User: The target is a MoaD/ThiS family protein from the TACK group: MSRTETQQLGTEVIVRLIGVLASAAGNRELRLDTASIATVADLVRELLRTVNNPLFESYLVEAGTKDPRPNVIILLNEQDCNMFSGLNTRIEGTTVVTIIPVAHGG

The starting binder is a nanobody: QVQLVESGGALVQPGGSLRLSCAASGRISDIILMRWYRQAPGKEREWVAYIILRYDETLYEDSVKGRFTISRDDARNTVYLQMNSLKPEDTAVYYCAAMEPRSGPRPTYWGQGTQVTVSS

Modelled complex:
Amino acid sequence: MSRTETQQLGTEVIVRLIGVLASAAGNRELRLDTASIATVADLVRELLRTVNNPLFESYLVEAGTKDPRPNVIILLNEQDCNMFSGLNTRIEGTTVVTIIPVAHGG
Amino acid sequence: QVQLVESGGALVQPGGSLRLSCAASGRISDIILMRWYRQAPGKEREWVAYIILRYDETLYEDSVKGRFTISRDDARNTVYLQMNSLKPEDTAVYYCAAMEPRSGPRPTYWGQGTQVTVSS
């Protein structure tokens, strides 16, 4: 009945965490199985919920705004995140997301 | 402002090797990663390899993994791409790019490119 369509809607997002993000999360790679992740903004929100760690949050997003862009570079399938769409950039299908912290922590 | 200058592109036979250089100058202290891209005639520009400078971590596109190696010389502010076992499909203009952190459209600095041609 809904096997194939449900599988396609239940996409998997594989997140590779670099440097201090990996240390704070306790893992270099996370698999997020959420059909509700449609954009980079959704992904960031889901990462914060899944890791649930204030230190990780402080590395991933700017305090107050929760905006990841001052703190990290986000690559989708190893390509630059399309800056024209920013956080509204669509995540479609199974996607590998690499998150690279910038030098704010240093 | 950051300036990037690529060099080392050449005509080479299949199976040969080349080393490309990307020399960076200007306000380079904020550069987070350096990437190599290539653009073959009539094709979209595609990433090839990159290095995350603070963590010294590298990644390679699957078609070049095991054949290309990215490295750096911090004293010269230069990143290298060692290309071995070259194939005709590696023919392209190779560009280096540098990324820095910023809100909004993220600034990326590009070199002018260096031509690599792999042909018998």

Where do they meet?

Model: Target Ile18, Ile73, Leu75 and Ile100 form a hydrophobic patch on the strands, bordered by Val102 and the charged Arg16, Arg28, Glu78 and Asp80. The nanobody covers it with all three CDR loops and some framework. Numbering runs sequentially along each chain. Every structure here is a computed model and every outcome a prediction, not a measurement.

User: The first trial gives the binder glutamine in place of Tyr50, lysine in place of Ile52, threonine in place of Arg54 and tyrosine in place of Arg102. The originals contact target Leu75, Glu78, Ile18, Ile100 and Ala103, and graze Arg69. Is the target bound more firmly?

Model: No, less firmly, by prediction, and no reliable pose emerges. Lysine's charge may suit the hydrophobic patch poorly, but any of the four could contribute.

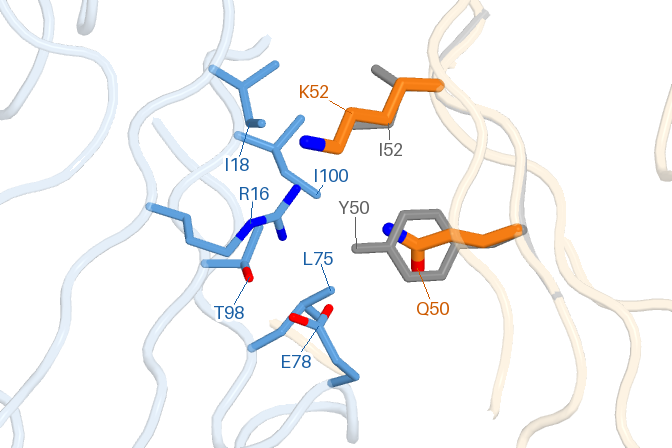
Gln50 and Lys52 overlaid on the earlier pose near target Ile18 and Glu78, with old side chains gray, new ones orange and target residues blue. In every panel, a dashed line is a polar contact in that particular model; a bond that most other predictions lack is treated as absent in the text.

User: Binder Leu33 grazes target Ile100, while binder Arg35 bonds to the target's Glu78 backbone and Asp80. Does threonine in place of Leu33, with aspartate in place of Arg35, reduce binding?

Model: Yes, predicted binding drops, and the placement is uncertain. Aspartate probably replaces a salt bridge with repulsion from the target's acidic edge.

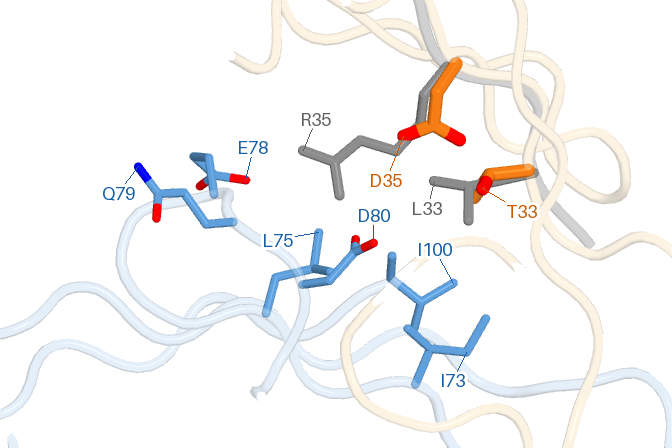
Thr33 and Asp35 overlaid on the earlier pose near target Glu78, Asp80 and Ile100.

User: Should I prioritize threonine in place of Arg35, methionine in place of Tyr50, leucine in place of Tyr55 and isoleucine in place of Pro105? The first two hold target Glu78, Tyr55 lies against target Ile18, Gly19 and Pro101, and Pro105 brushes target Met83.

Model: No, deprioritize them; computed binding falls. No dependable pose results, though removing both hydrogen bonds to target Glu78 is a plausible cost.

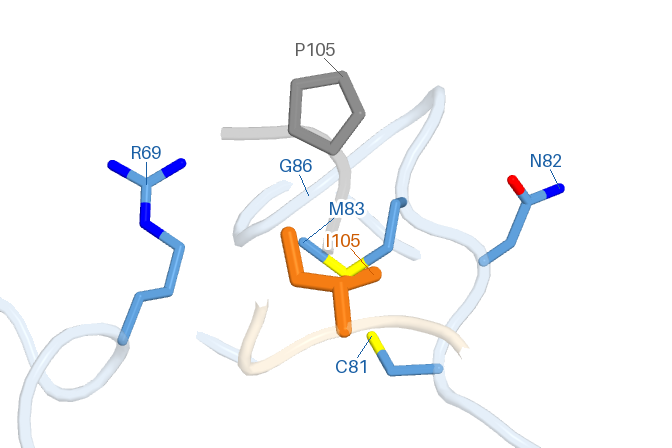
Ile105 overlaid on the earlier pose near target Arg69 and Met83.

User: Binder Leu59 rests on target Glu78, and binder Arg106 has no steady partner. With tryptophan in place of Leu59 and methionine in place of Arg106, is binding tighter or looser?

Model: Looser, in the model, which settles on no clear arrangement. Tryptophan may be too bulky for this polar rim, although its effect isn't isolated.

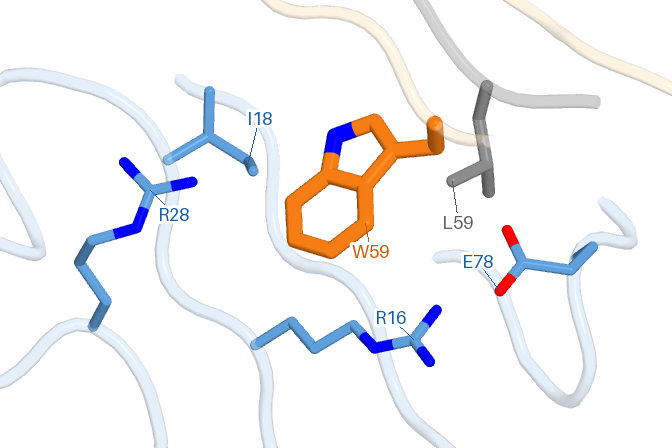
Trp59 with target Arg16, Arg28 and Glu78.

User: Suppose the binder acquires valine in place of Tyr50, which contacts target Leu75 and Glu78, and phenylalanine in place of Tyr55, beside target Gly19. Which way does binding move?

Model: Downward, the prediction says, so the starting design stays. The new contacts are uncertain, but both hydroxyls disappear, and valine cannot keep the hydrogen bond to target Glu78, which may matter.

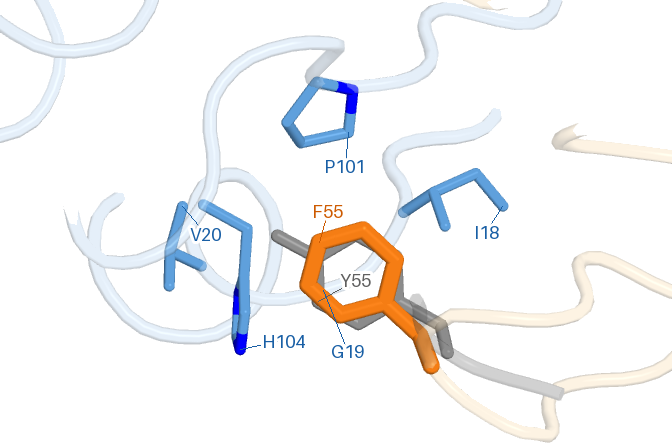
Phe55 with target Ile18, Gly19 and Pro101.

User: In CDR3, binder Pro101 touches target Val102, and binder Gly104 has no lasting contact. Does arginine in place of Pro101, with phenylalanine in place of Gly104, hold the target more firmly?

Model: Yes, more firmly as modelled, making this the best design so far. Arg101 still touches target Val102, and Phe104 meets target Arg69 and Pro70. The pose shifts: binder Leu33 settles on target Ile100, while binder Tyr50 and Arg106 hydrogen-bond to the target's Arg16 and Arg69 backbone, respectively. The gain may come from this broader reseating.

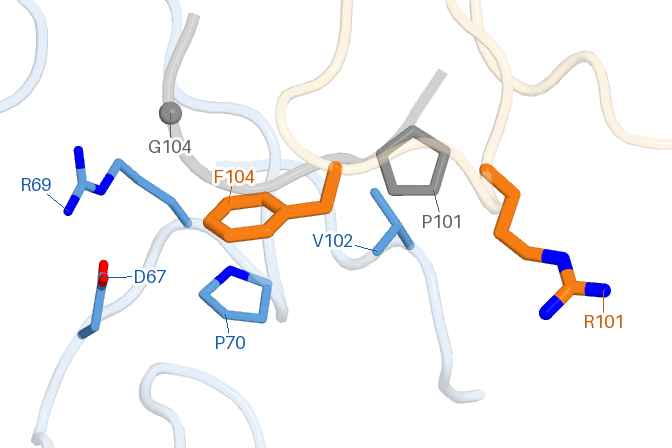
Arg101 and Phe104 with target Arg69, Pro70 and Val102, the earlier binder superimposed.

User: Take tryptophan in place of Ile32, valine in place of Ile52, glutamine in place of Tyr55 and methionine in place of Arg101. The originals cover target Ile18, Gly19 and Ile100 through Val102, and bond to the target's His104 backbone. Does this reduce binding?

Model: Yes, predicted binding drops sharply, with no trustworthy pose. Crowding by tryptophan or loss of the tyrosine ring could be responsible.

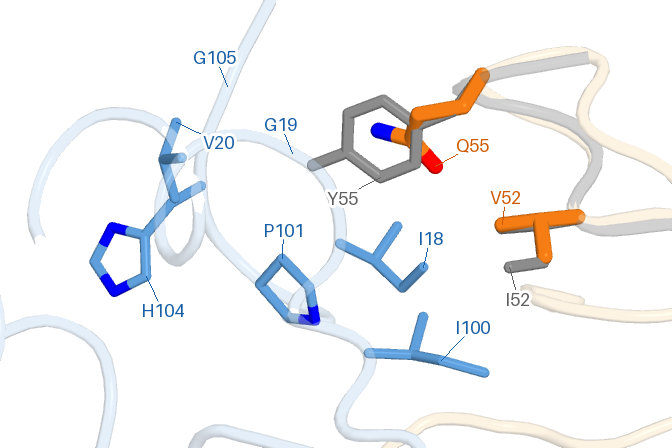
Val52 and Gln55 overlaid on the earlier pose near target Ile18, Ile100 and Pro101.

User: Should I prioritize valine in place of Ile32, which touches target Val102, and leucine in place of Met99, which touches target Ile73 and Asp80?

Model: There is no particular reason to; expected binding is about unchanged, and the pair isn't kept. Leu99 retains the same partners and Val32 adds target Ile73, so these conservative swaps seem to offer comparable packing.

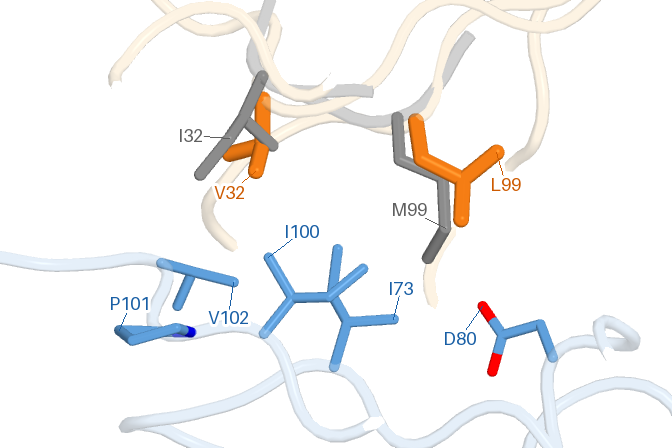
Val32 and Leu99 with target Ile73, Asp80 and Val102.

User: Is binding tighter or looser with tryptophan in place of Leu33, against target Ile100, and methionine in place of Arg35, bonded to the target's Glu78 backbone?

Model: Far looser, by prediction, and the binder has no clear placement. Methionine cannot donate arginine's hydrogen bond, and tryptophan may overfill the space above the patch.

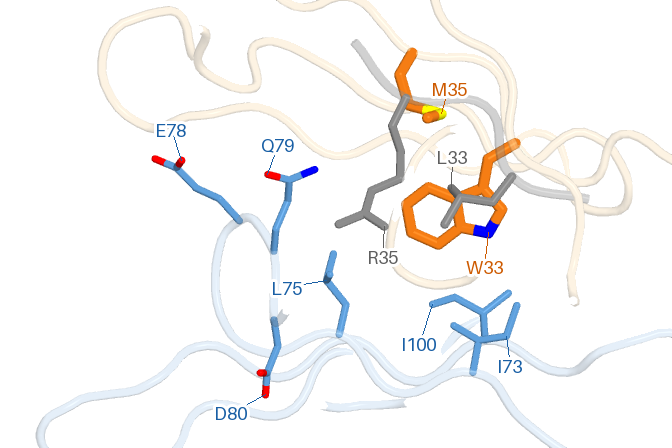
Trp33 and Met35 with target Leu75, Glu78 and Ile100.

User: Which way would binding move with alanine in place of Leu33 and arginine in place of Tyr55? The leucine meets target Ile100, and the tyrosine target Ile18, Gly19, Pro101 and His104.

Model: Steeply downward, in the model. The pose is unresolved, but both changes probably sacrifice nonpolar packing, one by shrinking and the other by trading a ring for a flexible, charged chain.

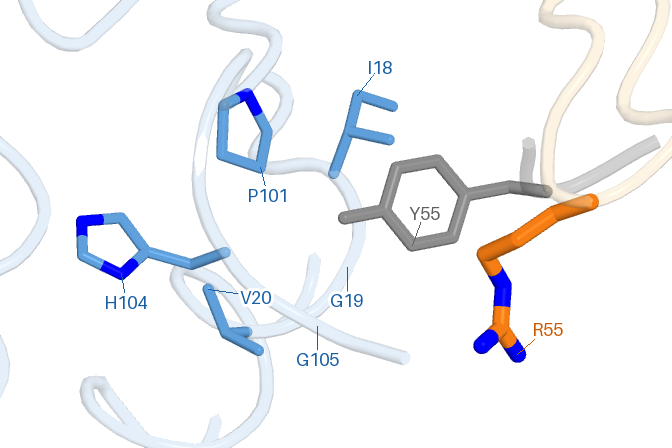
Arg55 overlaid on the earlier pose near target Gly19, Pro101 and His104.

User: Binder Leu33 and Ile52 share target Ile100, and the latter also reaches target Ile18. Does isoleucine in place of Leu33, with alanine in place of Ile52, give a firmer hold?

Model: No, the computed hold is much weaker, without a reliable pose. Alanine may be too short for the patch, or isoleucine's branch near the backbone may fit badly.

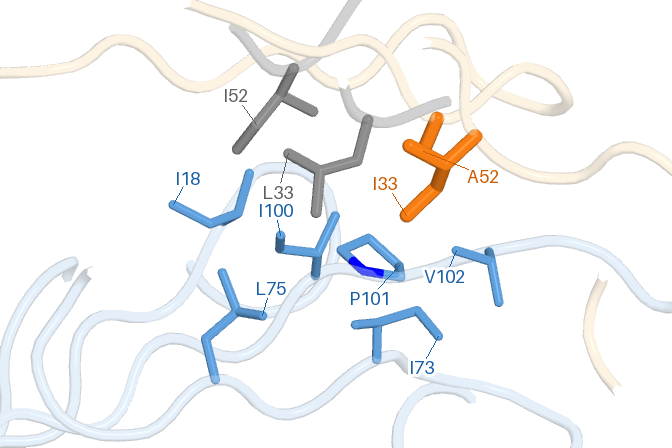
Ile33 and Ala52 with target Ile18 and Ile100.

User: Binder Ile32 touches target Val102, and binder Leu59 lies against target Arg16 and Glu78. Does valine in place of Ile32, with threonine in place of Leu59, reduce binding?

Model: No, it increases predicted binding, and both carry forward. Val32 adds target Ile73, Thr59 only skims its neighbours, and binder Tyr50 loses its bond to target Arg16. Since Val32 also appears in a neutral pair, a smaller polar residue on the charged rim may be what helps, though the contacts don't show why.

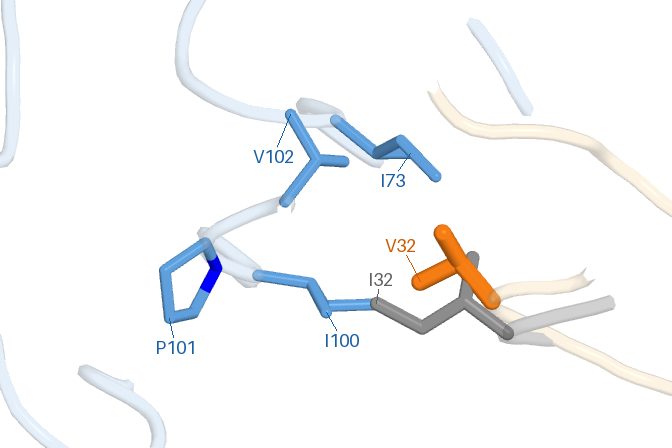
Val32 with target Ile73 and Val102.

User: Should I prioritize valine in place of Ile52, on target Ile18 and Ile100, and glycine in place of Phe104, on target Arg69?

Model: Yes; modelled binding rises, and this becomes the best design so far. Val52 keeps both partners, Gly104 brushes target Phe84, and binder Tyr55 gains target Val20. Binder Val32 and Met99 lose target Ile73 and Asp80, respectively. These mixed contacts don't explain the gain, but the phenylalanine appears dispensable.

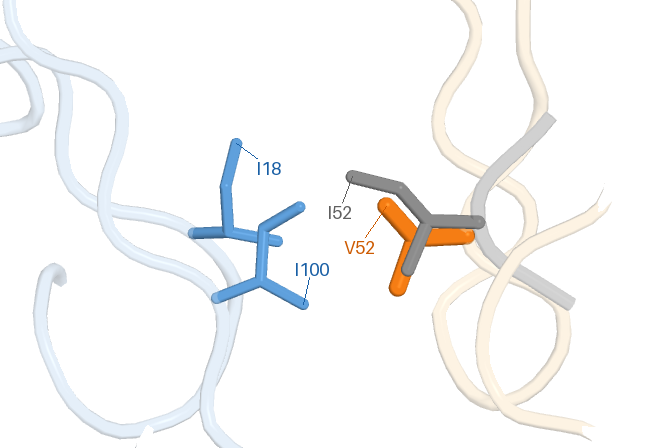
Val52 with target Ile18 and Ile100.

User: Binder Gly104 grazes target Phe84, while binder Arg106 lies on target Ile73 and bonds to the target backbone at Arg69 and Val72. Is binding tighter or looser with arginine in place of Gly104 and aspartate in place of Arg106?

Model: Looser, the prediction says. Neither new residue finds a steady partner, and binder Leu33 leaves target Ile100, although binder Val32 and Met99 regain their lost contacts. Losing the backbone bonds is the likely cost.

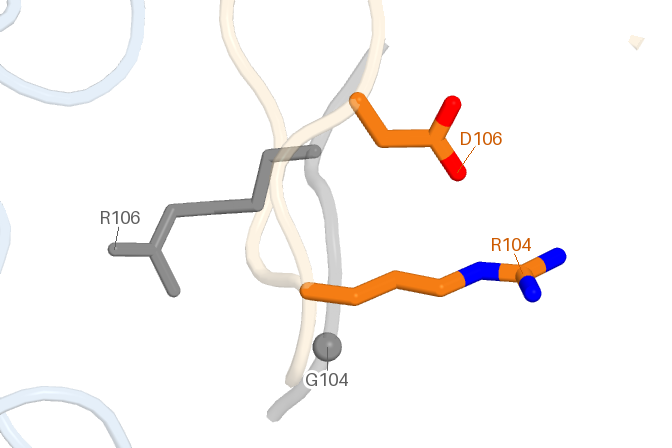
Arg104 and Asp106, with the earlier binder superimposed.

User: Suppose the best design so far takes valine in place of Met99, on target Ile73, and again arginine in place of Gly104, near target Phe84. Where does binding go?

Model: Probably nowhere; the prediction stays about flat, and neither is kept. Arg104 forms a salt bridge with target Asp67, while Val99 hardly reaches target Ile73, so gains and losses may cancel. This also points toward Asp106 as the previous trial's problem.

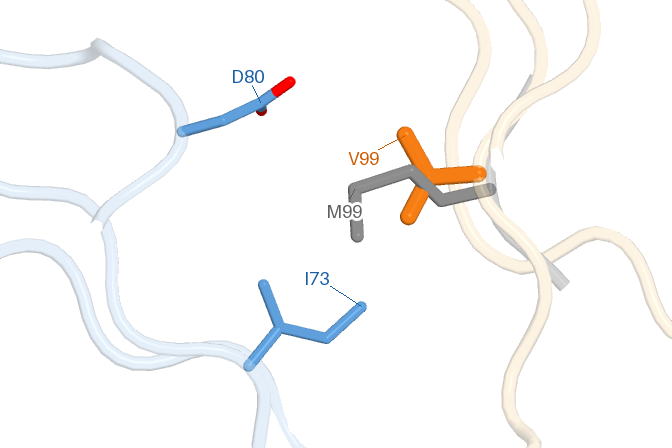
Val99 with target Ile73 and Asp80.

User: Consider threonine in place of Ile28, phenylalanine in place of Leu33, threonine in place of Arg106 and glutamate in place of Pro107. Leu33 meets target Ile100, Arg106 holds target Arg69, Val72 and Ile73, and the others lack steady contacts. Is the target bound more firmly?

Model: Yes, more firmly by prediction, and all four carry forward. Phe33 spans target Ile73, Leu75 and Ile100, and Thr106 hydrogen-bonds to target Asp80. Binder Arg101 takes over the bond to the target's Arg69 backbone, and binder Arg35 gains a salt bridge with target Glu78. Thr28 and Glu107 have no steady partners. Fuller coverage of the patch plausibly helps, but no change is isolated.

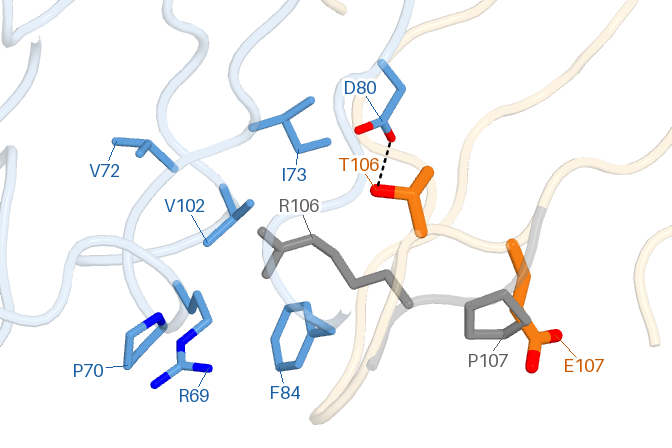
Thr106 and Glu107 with target Arg69, Ile73 and Asp80.

User: Binder Tyr50 now bonds to target Arg16 and Glu78. Binder Glu57 touches target Ile18, bonds to the target's Gly19 backbone and pairs with target Arg28. Does glycine in place of Tyr50, with aspartate in place of Glu57, reduce binding?

Model: Yes, computed binding falls greatly, leaving no credible pose. Glycine removes the whole side chain, and aspartate, despite keeping the charge, may not reach glutamate's partners.

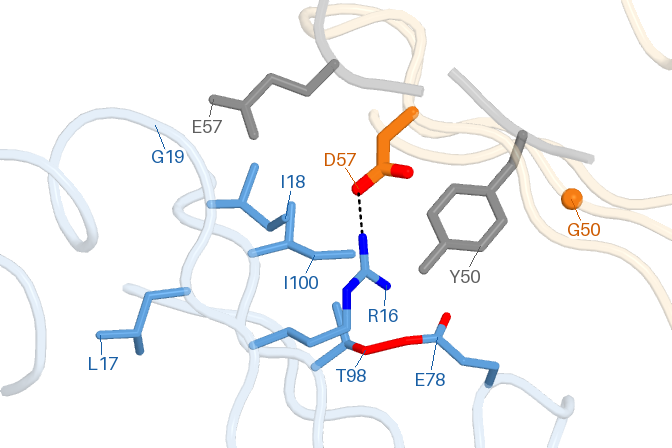
Gly50 and Asp57 with target Arg16, Gly19 and Glu78.

User: Should I prioritize tyrosine in place of Arg54, bonded to the target's Gly105 backbone, and phenylalanine in place of Tyr55, against target Gly19, Val20 and Pro101?

Model: No; expected binding falls sharply. Phe55 keeps those partners, Tyr54 exchanges the hydrogen bond for contact with target Ala103, and binder Arg101 slips off target Ile73 and Phe84. Those losses or the missing hydroxyl may matter, though the contacts only partly explain so large a drop.

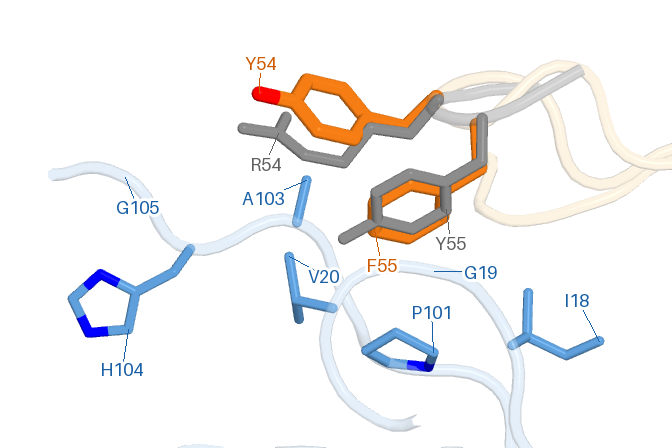
Tyr54 and Phe55 with target Val20, Pro101, Ala103 and Gly105.

User: Is binding tighter or looser with tyrosine in place of Glu57 and methionine in place of Arg101? The glutamate pairs with target Arg28; the arginine bonds to the target backbone at Arg69 and Val72 and touches target Ile73, Phe84 and Val102.

Model: Much looser, as modelled, with no settled pose. Giving up a salt bridge on one side of the patch and backbone bonds on the other probably removes two anchors at once.

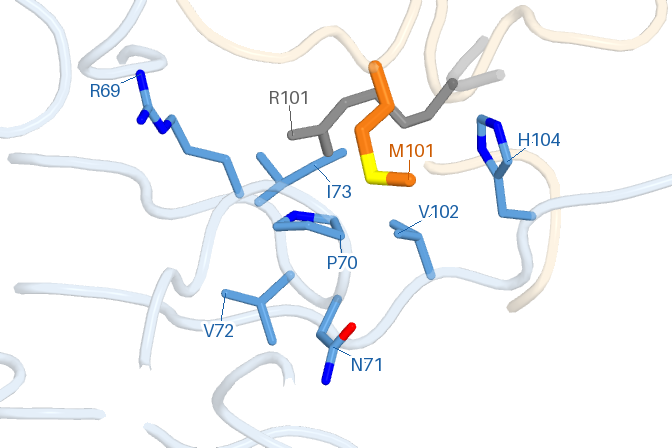
Met101 with target Arg69, Val72, Ile73 and Val102.

User: Which design is best overall?

Model: The one from the sixteenth trial, predicted to bind far better than the start: QVQLVESGGALVQPGGSLRLSCAASGRTSDIVFMRWYRQAPGKEREWVAYIVLRYDETTYEDSVKGRFTISRDDARNTVYLQMNSLKPEDTAVYYCAAMERRSGPTETYWGQGTQVTVSS

It carries Thr28, Val32, Phe33, Val52, Thr59, Arg101, Thr106 and Glu107, with position 104 back to glycine.

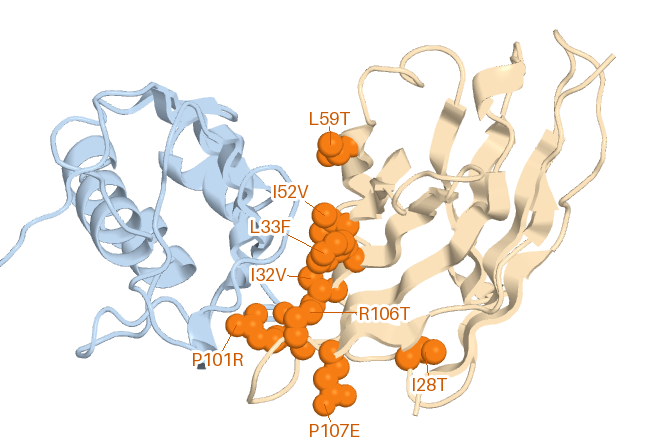
The final complex, target pale blue and binder pale orange, with side chains that differ from the start as orange spheres.

User: What does this target want from a binder?

Model: The predictions favor a fitted hydrophobic centre, with binder Val32, Phe33 and Val52 covering target Ile18, Ile73, Leu75, Ile100 and Val102, and binder Tyr55 against target Gly19, Val20 and Pro101.

Around it, they favor matched polar partners: binder Arg35 and Tyr50 for target Glu78, binder Glu57 for target Arg28, and small hydroxyl side chains at 59 and 106 for target Arg16 and Asp80. Arginines at binder positions 54 and 101 reach the target's backbone.

They disfavor acid at binder position 35 or 106, lysine or alanine at 52, tryptophan at 32, 33 or 59, and replacing Tyr50 or Tyr55. Because every trial combines changes, each of these preferences remains an inference.